The target is the C-terminal domain of the bacterial sporulation initiation factor Spo0A.

Target sequence: MYNLCVEENNEKKLTEVMNERDIIASLLNQLGIPRNTAGYNYLLYIILKINRSNNINVKLTTELYPQIADELDSSVKRIERGLRYSIEAAWDRNSDGIKDILGYYDDCKPYLSEFIWLLADKYRIINNKKRFTPGF

Starting minibinder sequence: SKKEEDLPPSEKALLRRYRSEFKRKEGILDEAFAARDAAGGEEREAASRVVEEAQKQLYDAMEKLQLLVEVLLN

Folding the sequences together gives this model.
């Protein structure tokens, strides 16, 4: 597979994004999100975008999902369906892990928006510690 | 970040191609899910294998597209 980046500055951008994707992927795996689902891919993209925008007040359904749908040439309906499927699958097999990792203390499956914002918060904390902890 | 409208035509064309591939793979996955959900008995294992392959290809297409977006627009 050819490298999409031929300039040094682009290589640094690519490496940084790939490192961030690896961290988010590790978190999704610990939560039990099935890797071979569309929702897994949408979660990677969503969490990366929320963290890079630093916009904690973005409206998911009316602002973020339409923006992502345009960027991916997809639809809000497809994004939401994929997310619900993947989160439900993770909950059915790993609800205790989700509760522990995200600090979610309800016995009922979280709403889609609850899951997304808890996950985004968790990633932000992990990412901020990495930025301020030299050597790892 | 850069606005997509300001990209050179060659880079706009590249984005359009990668988006088209992602959308095509997503459609294939939708069809594979529908076929698996409709399958029973002996045919369900084969249909599940088709879903797994379609998912792998969709993951690869989304990764390529996401990385291209970051390189060109950020």
């Amino acid at each position: 597979m050819y490298n999409l980046c031929v300039e040094e500055n682009n290589e640094k951008k690519l490496t940084e994004v790939m490192n961030e994707r690896d961290i988010i992927a590790s978190l999704l795996n610990q939560l039990g999100i099935p890797r071979n689902t569309a929702g897994y891919n949408y979660l990677l993209y969503i969490i990366l975008k929320i963290n890079r925008s630093n916009n904690i007040n973005v409206k998911l359904t009316t602002e973020l999902y339409p923006q992502i749908a345009d960027e991916l040439d997809s639809s809000v309906k497809r994004i939401e369906r994929g997310l619900r499927y993947s989160i439900e699958a993770a909950w059915d097999r790993n609800s205790d892990g989700i509760k522990d990792i995200l600090g979610y203390y309800d016995d009922c499956k979280p709403y889609l928006s609850e899951f997304i914002w808890l996950l985004a918060d968790k990633y932000r904390i992990i990412n901020n510690k990495k930025r301020f902890t030299p050597g790892f | 970040s850069k606005k997509e409208e300001d990209l050179p035509p060659s880079e706009k064309a590249l984005l359009r191609r990668y988006r088209s591939e992602f959308k095509r793979k997503e459609g294939i996955l939708d069809e594979a899910f529908a076929a698996r959900d409709a399958a029973g008995g002996e045919e369900r294992e084969a249909a599940s294998r088709v879903v797994e392959e379609a998912q792998k290809q969709l993951y690869d297409a989304m990764e390529k597209l996401q990385l291209l977006v970051e390189v060109l627009l950020n």

All structures and binding effects described here are computed predictions, not experimental measurements.

## Variant 1: position 67

Mutating leucine 67 to isoleucine, in the binder's helix 2, makes the design rank better. Leu67 rests against target Leu14 and Met18, whereas Ile67 keeps Met18 and trades Leu14 for Met1 and Arg21. Isoleucine branches closer to the backbone, a shape that may fit this patch more closely. This variant becomes the baseline, the design on which new mutations are made and judged.

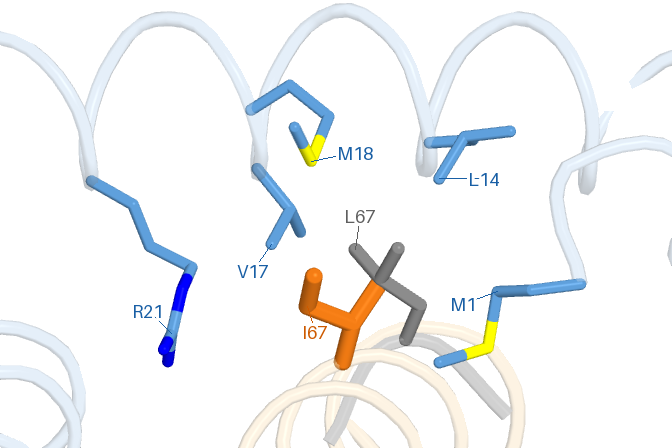
Leucine 67 to isoleucine near target Leu14, Met18 and Arg21, with the old side chain gray, the new one orange and target residues blue. Dashes in these pictures mark polar contacts in a single prediction; the text goes by what most predictions agree on, which may be fewer bonds.

## Variant 2: positions 69 and 70

Valine 69 to glutamate and glutamate 70 to aspartate, both in helix 2, together rank far worse. In the baseline, Val69 contacts target Tyr45 and Glu71, and Glu70 lies against target Val17, Tyr45 and Leu48. The variant cannot be placed reliably on the target. Repulsion between Glu69 and target Glu71 is a plausible cause, as is aspartate's shorter reach, but the two cannot be separated.

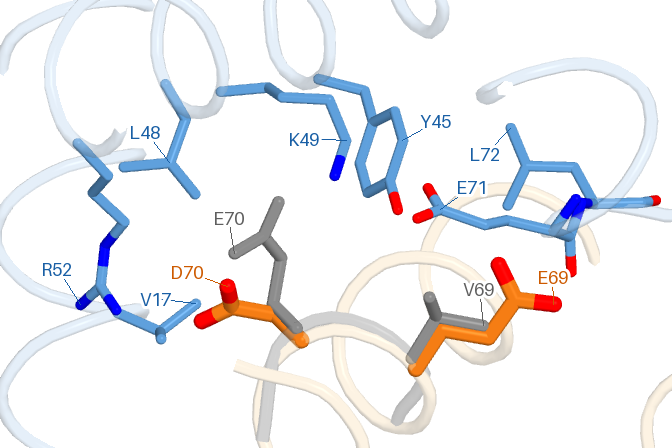
Valine 69 to glutamate and glutamate 70 to aspartate, overlaid on the baseline pose near target Val17, Tyr45, Leu48 and Glu71.

## Variant 3: position 19

With arginine 19 to glutamate, in helix 1, predicted binding is far weaker. Arg19 hydrogen-bonds to the backbone of target Glu71 and leans on Asp73; with Glu19, no dependable binding arrangement emerges. Glutamate cannot donate that bond, and its negative charge probably suits this acidic stretch poorly. Arg19 stays.

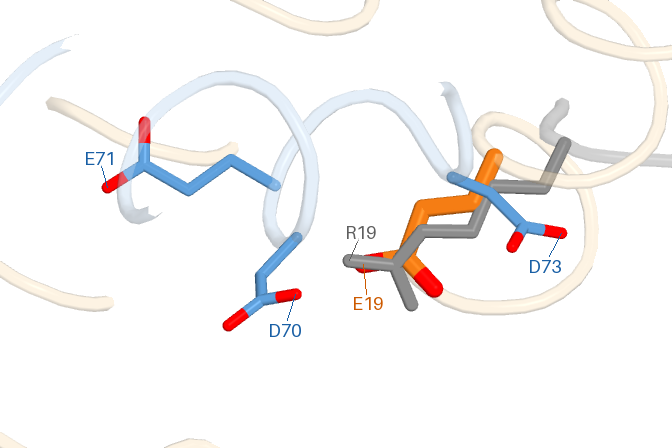
Arginine 19 to glutamate beside target Asp70, Glu71 and Asp73.

## Variant 4: position 66

Changing glutamine 66 to methionine, in helix 2, strengthens predicted binding. Gln66 hydrogen-bonds to target Arg21 and the backbone of Asn41. Met66 gives up these bonds, keeps the packing against target Asn41, Tyr45 and Leu72, and adds Tyr42. A flexible nonpolar chain seems to suit this largely aromatic and aliphatic site better than an amide, which is costly to remove from water. Elsewhere, binder Tyr59 gains a backbone hydrogen bond to target Asn41. Met66 joins the baseline.

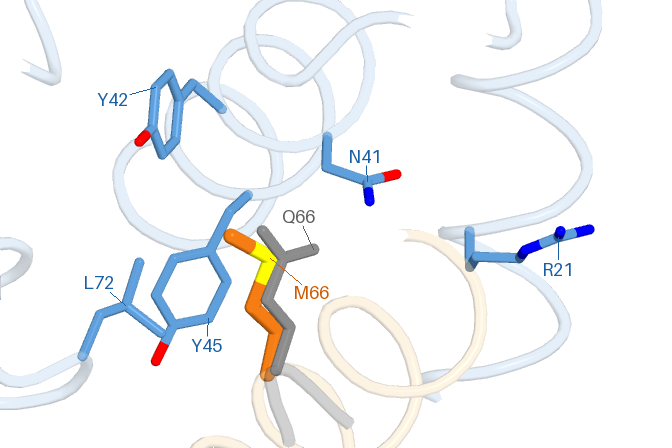
Glutamine 66 to methionine among target Arg21, Asn41, Tyr42, Tyr45 and Leu72.

## Variant 5: position 66

Methionine 66 to leucine leaves the ranking about the same. Of methionine's target partners, the shorter leucine retains only Tyr45. Other contacts shift and may compensate: binder Met62 reaches target Leu72 and binder Arg19 forms a salt bridge with target Glu71, although binder Glu70 loses its bridge to target Lys49. Nonpolar character may matter more here than exact shape. The baseline keeps methionine.

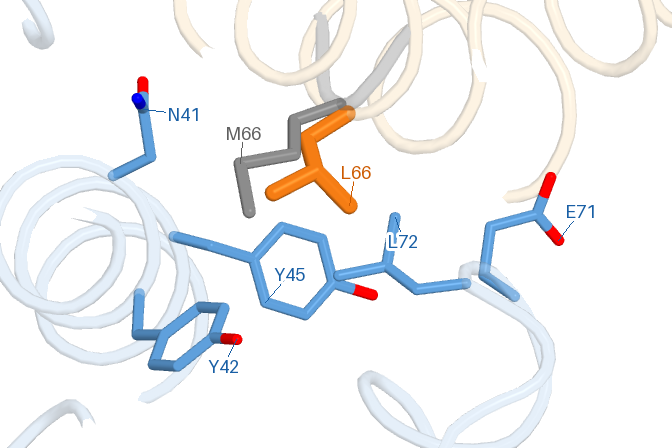
Methionine 66 to leucine with target Asn41, Tyr42, Tyr45 and Leu72.

## Variant 6: positions 20 and 66

The design ranks worse with serine 20 to alanine, in helix 1, plus methionine 66 to glutamine. Neither residue at position 20 has a lasting contact with the target. Gln66 recovers its hydrogen bonds but loses target Tyr42. Since this reverses variant 4, glutamine is the likelier cause, and neither mutation is kept.

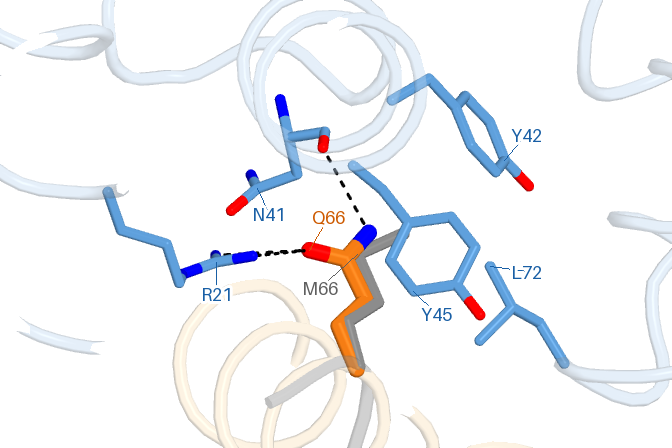
Methionine 66 to glutamine with target Arg21, Asn41, Tyr42 and Tyr45.

## Variant 7: positions 67 and 69

Pairing isoleucine 67 to leucine with valine 69 to isoleucine makes little difference to predicted binding. Ile67 sits against target Tyr2, Val17, Met18 and Arg21, while Leu67 only grazes Val17, Met18 and Arg21. Either residue at position 69 contacts target Glu71. Given variant 1, the larger Ile69 may offset a loss at position 67, though the contacts do not show how. The baseline stands.

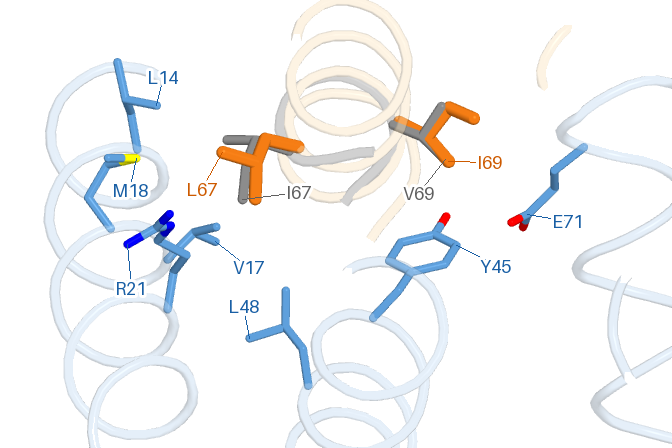
Isoleucine 67 to leucine and valine 69 to isoleucine near target Val17, Met18, Arg21 and Glu71.

## Variant 8: position 11

Glutamate 11 to arginine, early in helix 1, ranks worse. Glu11 hydrogen-bonds to target Asn10 but lies near the like-charged target Glu7. Reversing the charge might seem helpful, yet Arg11 forms no salt bridge, loses the hydrogen bond and merely brushes target Leu4 and Val6. A nearby opposite charge does not guarantee a pairing. Glu11 remains.

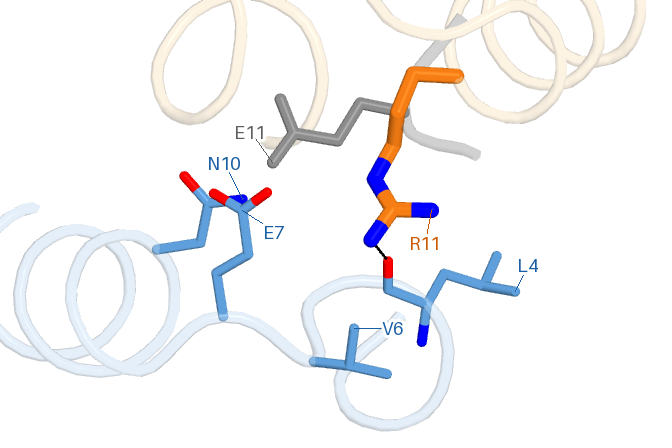
Glutamate 11 to arginine beside target Leu4, Val6, Glu7 and Asn10.

## Variant 9: position 14

Predicted binding is essentially unchanged by leucine 14 to glutamate, in helix 1. Leu14 contacts target Leu4, and Glu14 contacts target Cys5 instead. Some interactions elsewhere disappear, including the salt bridge from binder Lys23 to target Asp73. Tolerance of a charge suggests that position 14 is partly exposed to water. The mutation is not carried forward.

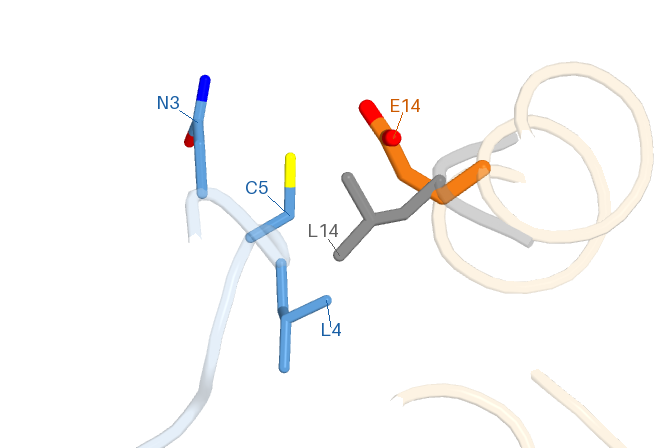
Leucine 14 to glutamate near target Asn3, Leu4 and Cys5.

## Variant 10: positions 26 and 63

Glutamate 26 to glutamine in helix 1, with glutamate 63 to tryptophan in helix 2, weakens predicted binding. Position 26 only skims target Arg78 in either form. Glu63 makes a salt bridge with target Arg21, whereas Trp63 offers only packing against Met18 and Arg21. Each mutation removes a negative charge near a target arginine, so either may contribute. Both glutamates stay.

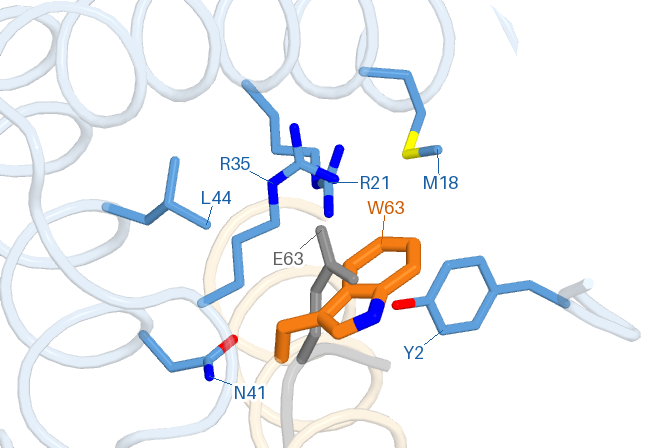
Glutamate 63 to tryptophan with target Met18, Arg21 and their neighbors.

## Variant 11: positions 22 and 62

A variant carrying phenylalanine 22 to aspartate in helix 1 and methionine 62 to valine in helix 2 ranks far worse. Phe22 presses against target Leu72, but Asp22 finds no stable partner. Val62 keeps methionine's contact with target Asn41. Losing nonpolar cover over target Leu72 is a likely cost, although valine's weaker preference for helices could also matter. Both mutations are dropped.

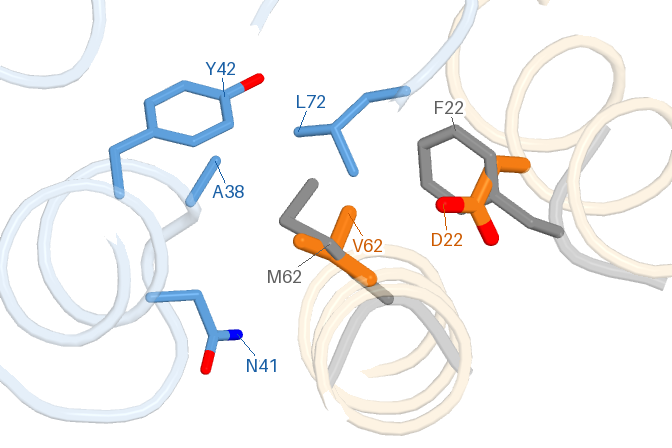
Phenylalanine 22 to aspartate and methionine 62 to valine near target Ala38, Asn41, Tyr42 and Leu72.

## Variant 12: positions 59 and 63

In helix 2, tyrosine 59 to histidine plus glutamate 63 to tyrosine gives much weaker predicted binding. Tyr59 lies across target Asn36, Thr37 and Ala38. The smaller His59 leaves these and hydrogen-bonds to target Asn41 and the backbone of Arg35. Tyr63 replaces the salt bridge to target Arg21 with a hydrogen bond. The new bonds apparently cannot repay the lost packing and charge pairing, though each mutation's share is unknown. The baseline is retained.

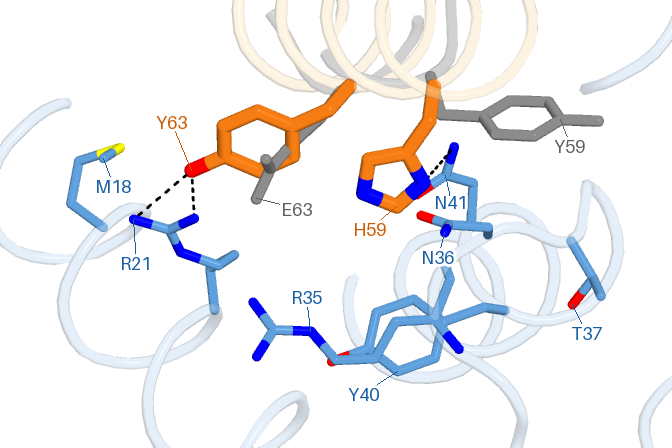
Tyrosine 59 to histidine and glutamate 63 to tyrosine among target Arg21, Arg35, Asn36, Thr37 and Asn41.

## Variant 13: position 71

Near the end of helix 2, valine 71 to leucine ranks worse. Val71 nestles among target Asn10, Lys13, Leu14 and Val17, with a backbone hydrogen bond to Lys13. Leu71 reaches target Leu4 but loses Asn10, Val17 and that bond. Binder Glu11 also loses its bond to target Asn10. The site appears sized for the compact valine, which stays.

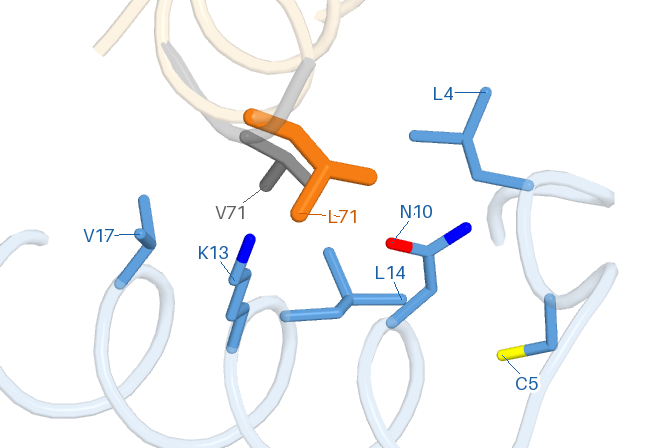
Valine 71 to leucine among target Leu4, Asn10, Lys13, Leu14 and Val17.

## Variant 14: positions 11 and 22

Glutamate 11 to histidine and phenylalanine 22 to tyrosine together rank about level with the baseline. His11 lacks the hydrogen bond to target Asn10, and Tyr22 touches target Leu72 only lightly. Losing that bond is therefore probably not the whole explanation for variant 8. Comparison with variant 11 hints that position 22 benefits from keeping an aromatic ring. Neither mutation is adopted.

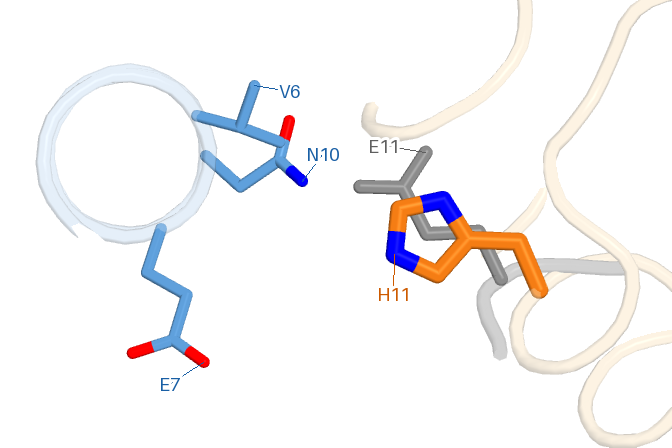
Glutamate 11 to histidine beside target Val6, Glu7 and Asn10.

## Variant 15: positions 14 and 52

Combining leucine 14 to glutamate with glutamate 52 to lysine, in helix 2, yields similar predicted binding. Glu14 gives up target Leu4 and this time has no consistent partner. Glu52 only grazes target Asn36, and Lys52 makes no lasting contact. Both positions seem peripheral, and the baseline is unchanged.

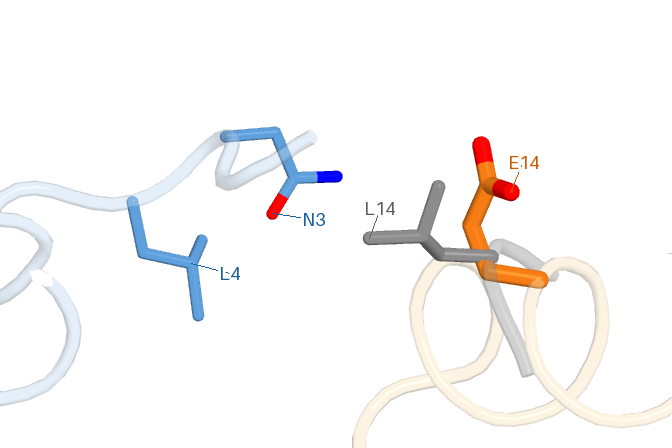
Leucine 14 to glutamate near target Asn3 and Leu4.

## Variant 16: position 72

The ranking holds about steady for leucine 72 to isoleucine, at the end of helix 2. Leu72 has a glancing contact with target Asn10, and Ile72 has equally light ones with Val6 and Asn10. With so little contact, the change in branching probably has little to act on. Leu72 is kept.

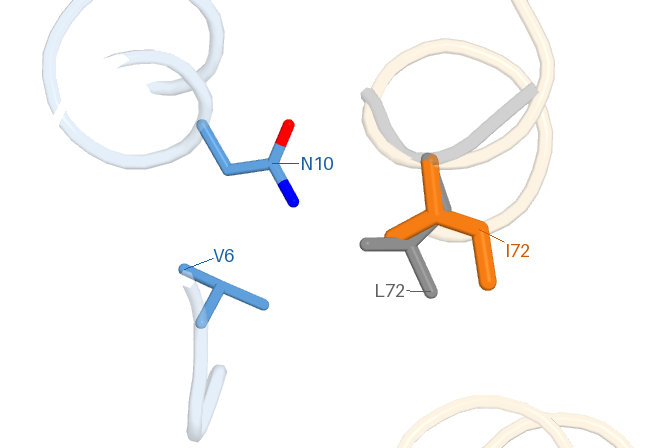
Leucine 72 to isoleucine near target Val6 and Asn10.

## Variant 17: positions 18 and 69

With tyrosine 18 to asparagine in helix 1 and valine 69 to leucine in helix 2, the design ranks better. Asn18 loses tyrosine's contact with target Leu4, while Leu69 keeps target Glu71 and adds Tyr45. Elsewhere, binder Glu26 and Asp30 engage target Arg78, and binder Lys23 loses its salt bridge. Leucine's longer nonpolar reach is a plausible source of the gain, but neither mutation is tested alone. Both enter the baseline.

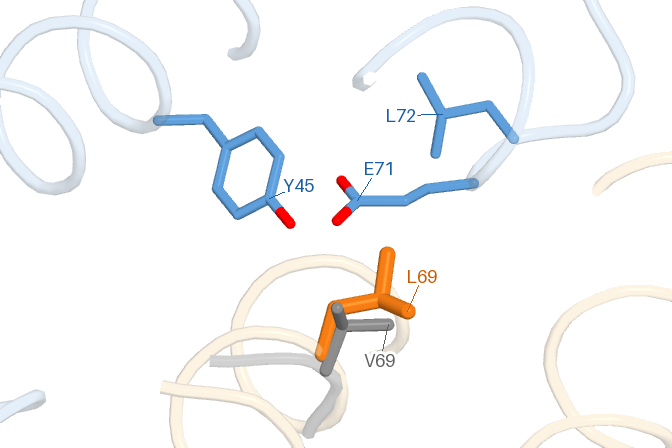
Valine 69 to leucine beside target Tyr45, Glu71 and Leu72.

## Variant 18: positions 18 and 74

Asparagine 18 to leucine, with asparagine 74 to glutamine at the binder's C terminus, gives stronger predicted binding. Where Asn18 has no regular partner, Leu18 lies against target Tyr2. Asn74 only skims target Lys13 and Arg52, while the longer Gln74 hydrogen-bonds to target Tyr45. Binder Lys23 also regains its salt bridge to target Asp73, although binder Glu63 loses its bridge to target Arg21. Either mutation could account for the gain, and both are carried forward.

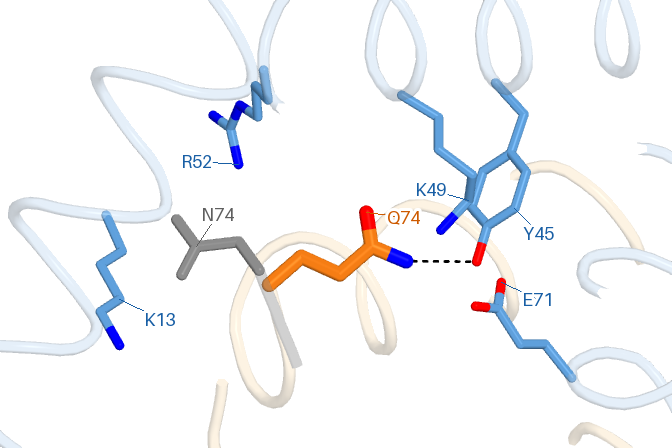
Asparagine 74 to glutamine near target Lys13, Tyr45 and Arg52.

## What the target wants

Variant 18 is the best design overall and ranks far better than the start. It differs from the starting binder by Leu18, Met66, Ile67, Leu69 and Gln74.

Final sequence: SKKEEDLPPSEKALLRRLRSEFKRKEGILDEAFAARDAAGGEEREAASRVVEEAQKQLYDAMEKLMILLEVLLQ

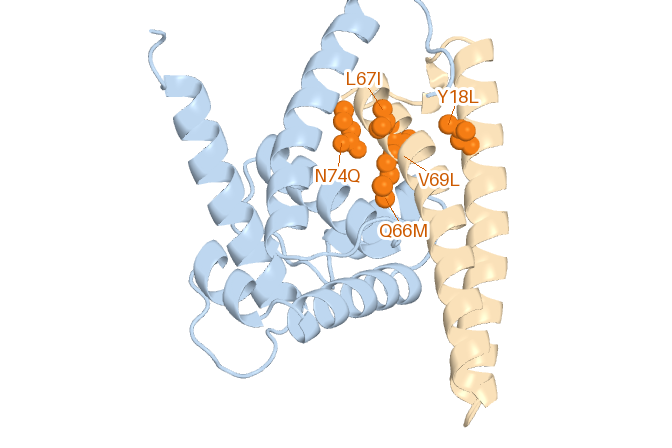
The whole final complex, with the target pale blue, the binder pale orange and side chains that differ from the start as orange spheres.

The predictions favor a well-fitted, largely nonpolar face on helix 2. Single mutations support methionine or leucine at position 66 against target Tyr45, isoleucine at 67 against target Met18 and Arg21, and a compact valine at 71 among target Asn10, Lys13, Leu14 and Val17. Paired mutations suggest, less firmly, leucine at 69, tyrosine at 59 over target Asn36 and Thr37, glutamates at 63 and 70 near target Arg21, and glutamine at 74 to reach target Tyr45.

On helix 1, the predictions favor complementary charges. Binder Arg19, the best supported, and Lys23 face the target's acidic Glu71 and Asp73, while binder Glu26 and Asp30 face the basic patch of target Arg78 and Arg81. An aromatic ring at position 22 over target Leu72 and leucine at 18 against target Tyr2 also appear useful. Positions 14, 52 and 72 tolerate the changes tried.

The predictions argue against glutamate at 19, glutamine at 66, leucine at 71 and arginine at 11. The paired variants add caution about acidic residues at 22 or 69, aromatic ones at 63, and smaller side chains at 59 or 70. Where a nonpolar side chain already fits this target closely, the predictions tend to favor keeping that fit over trading it for hydrogen bonds.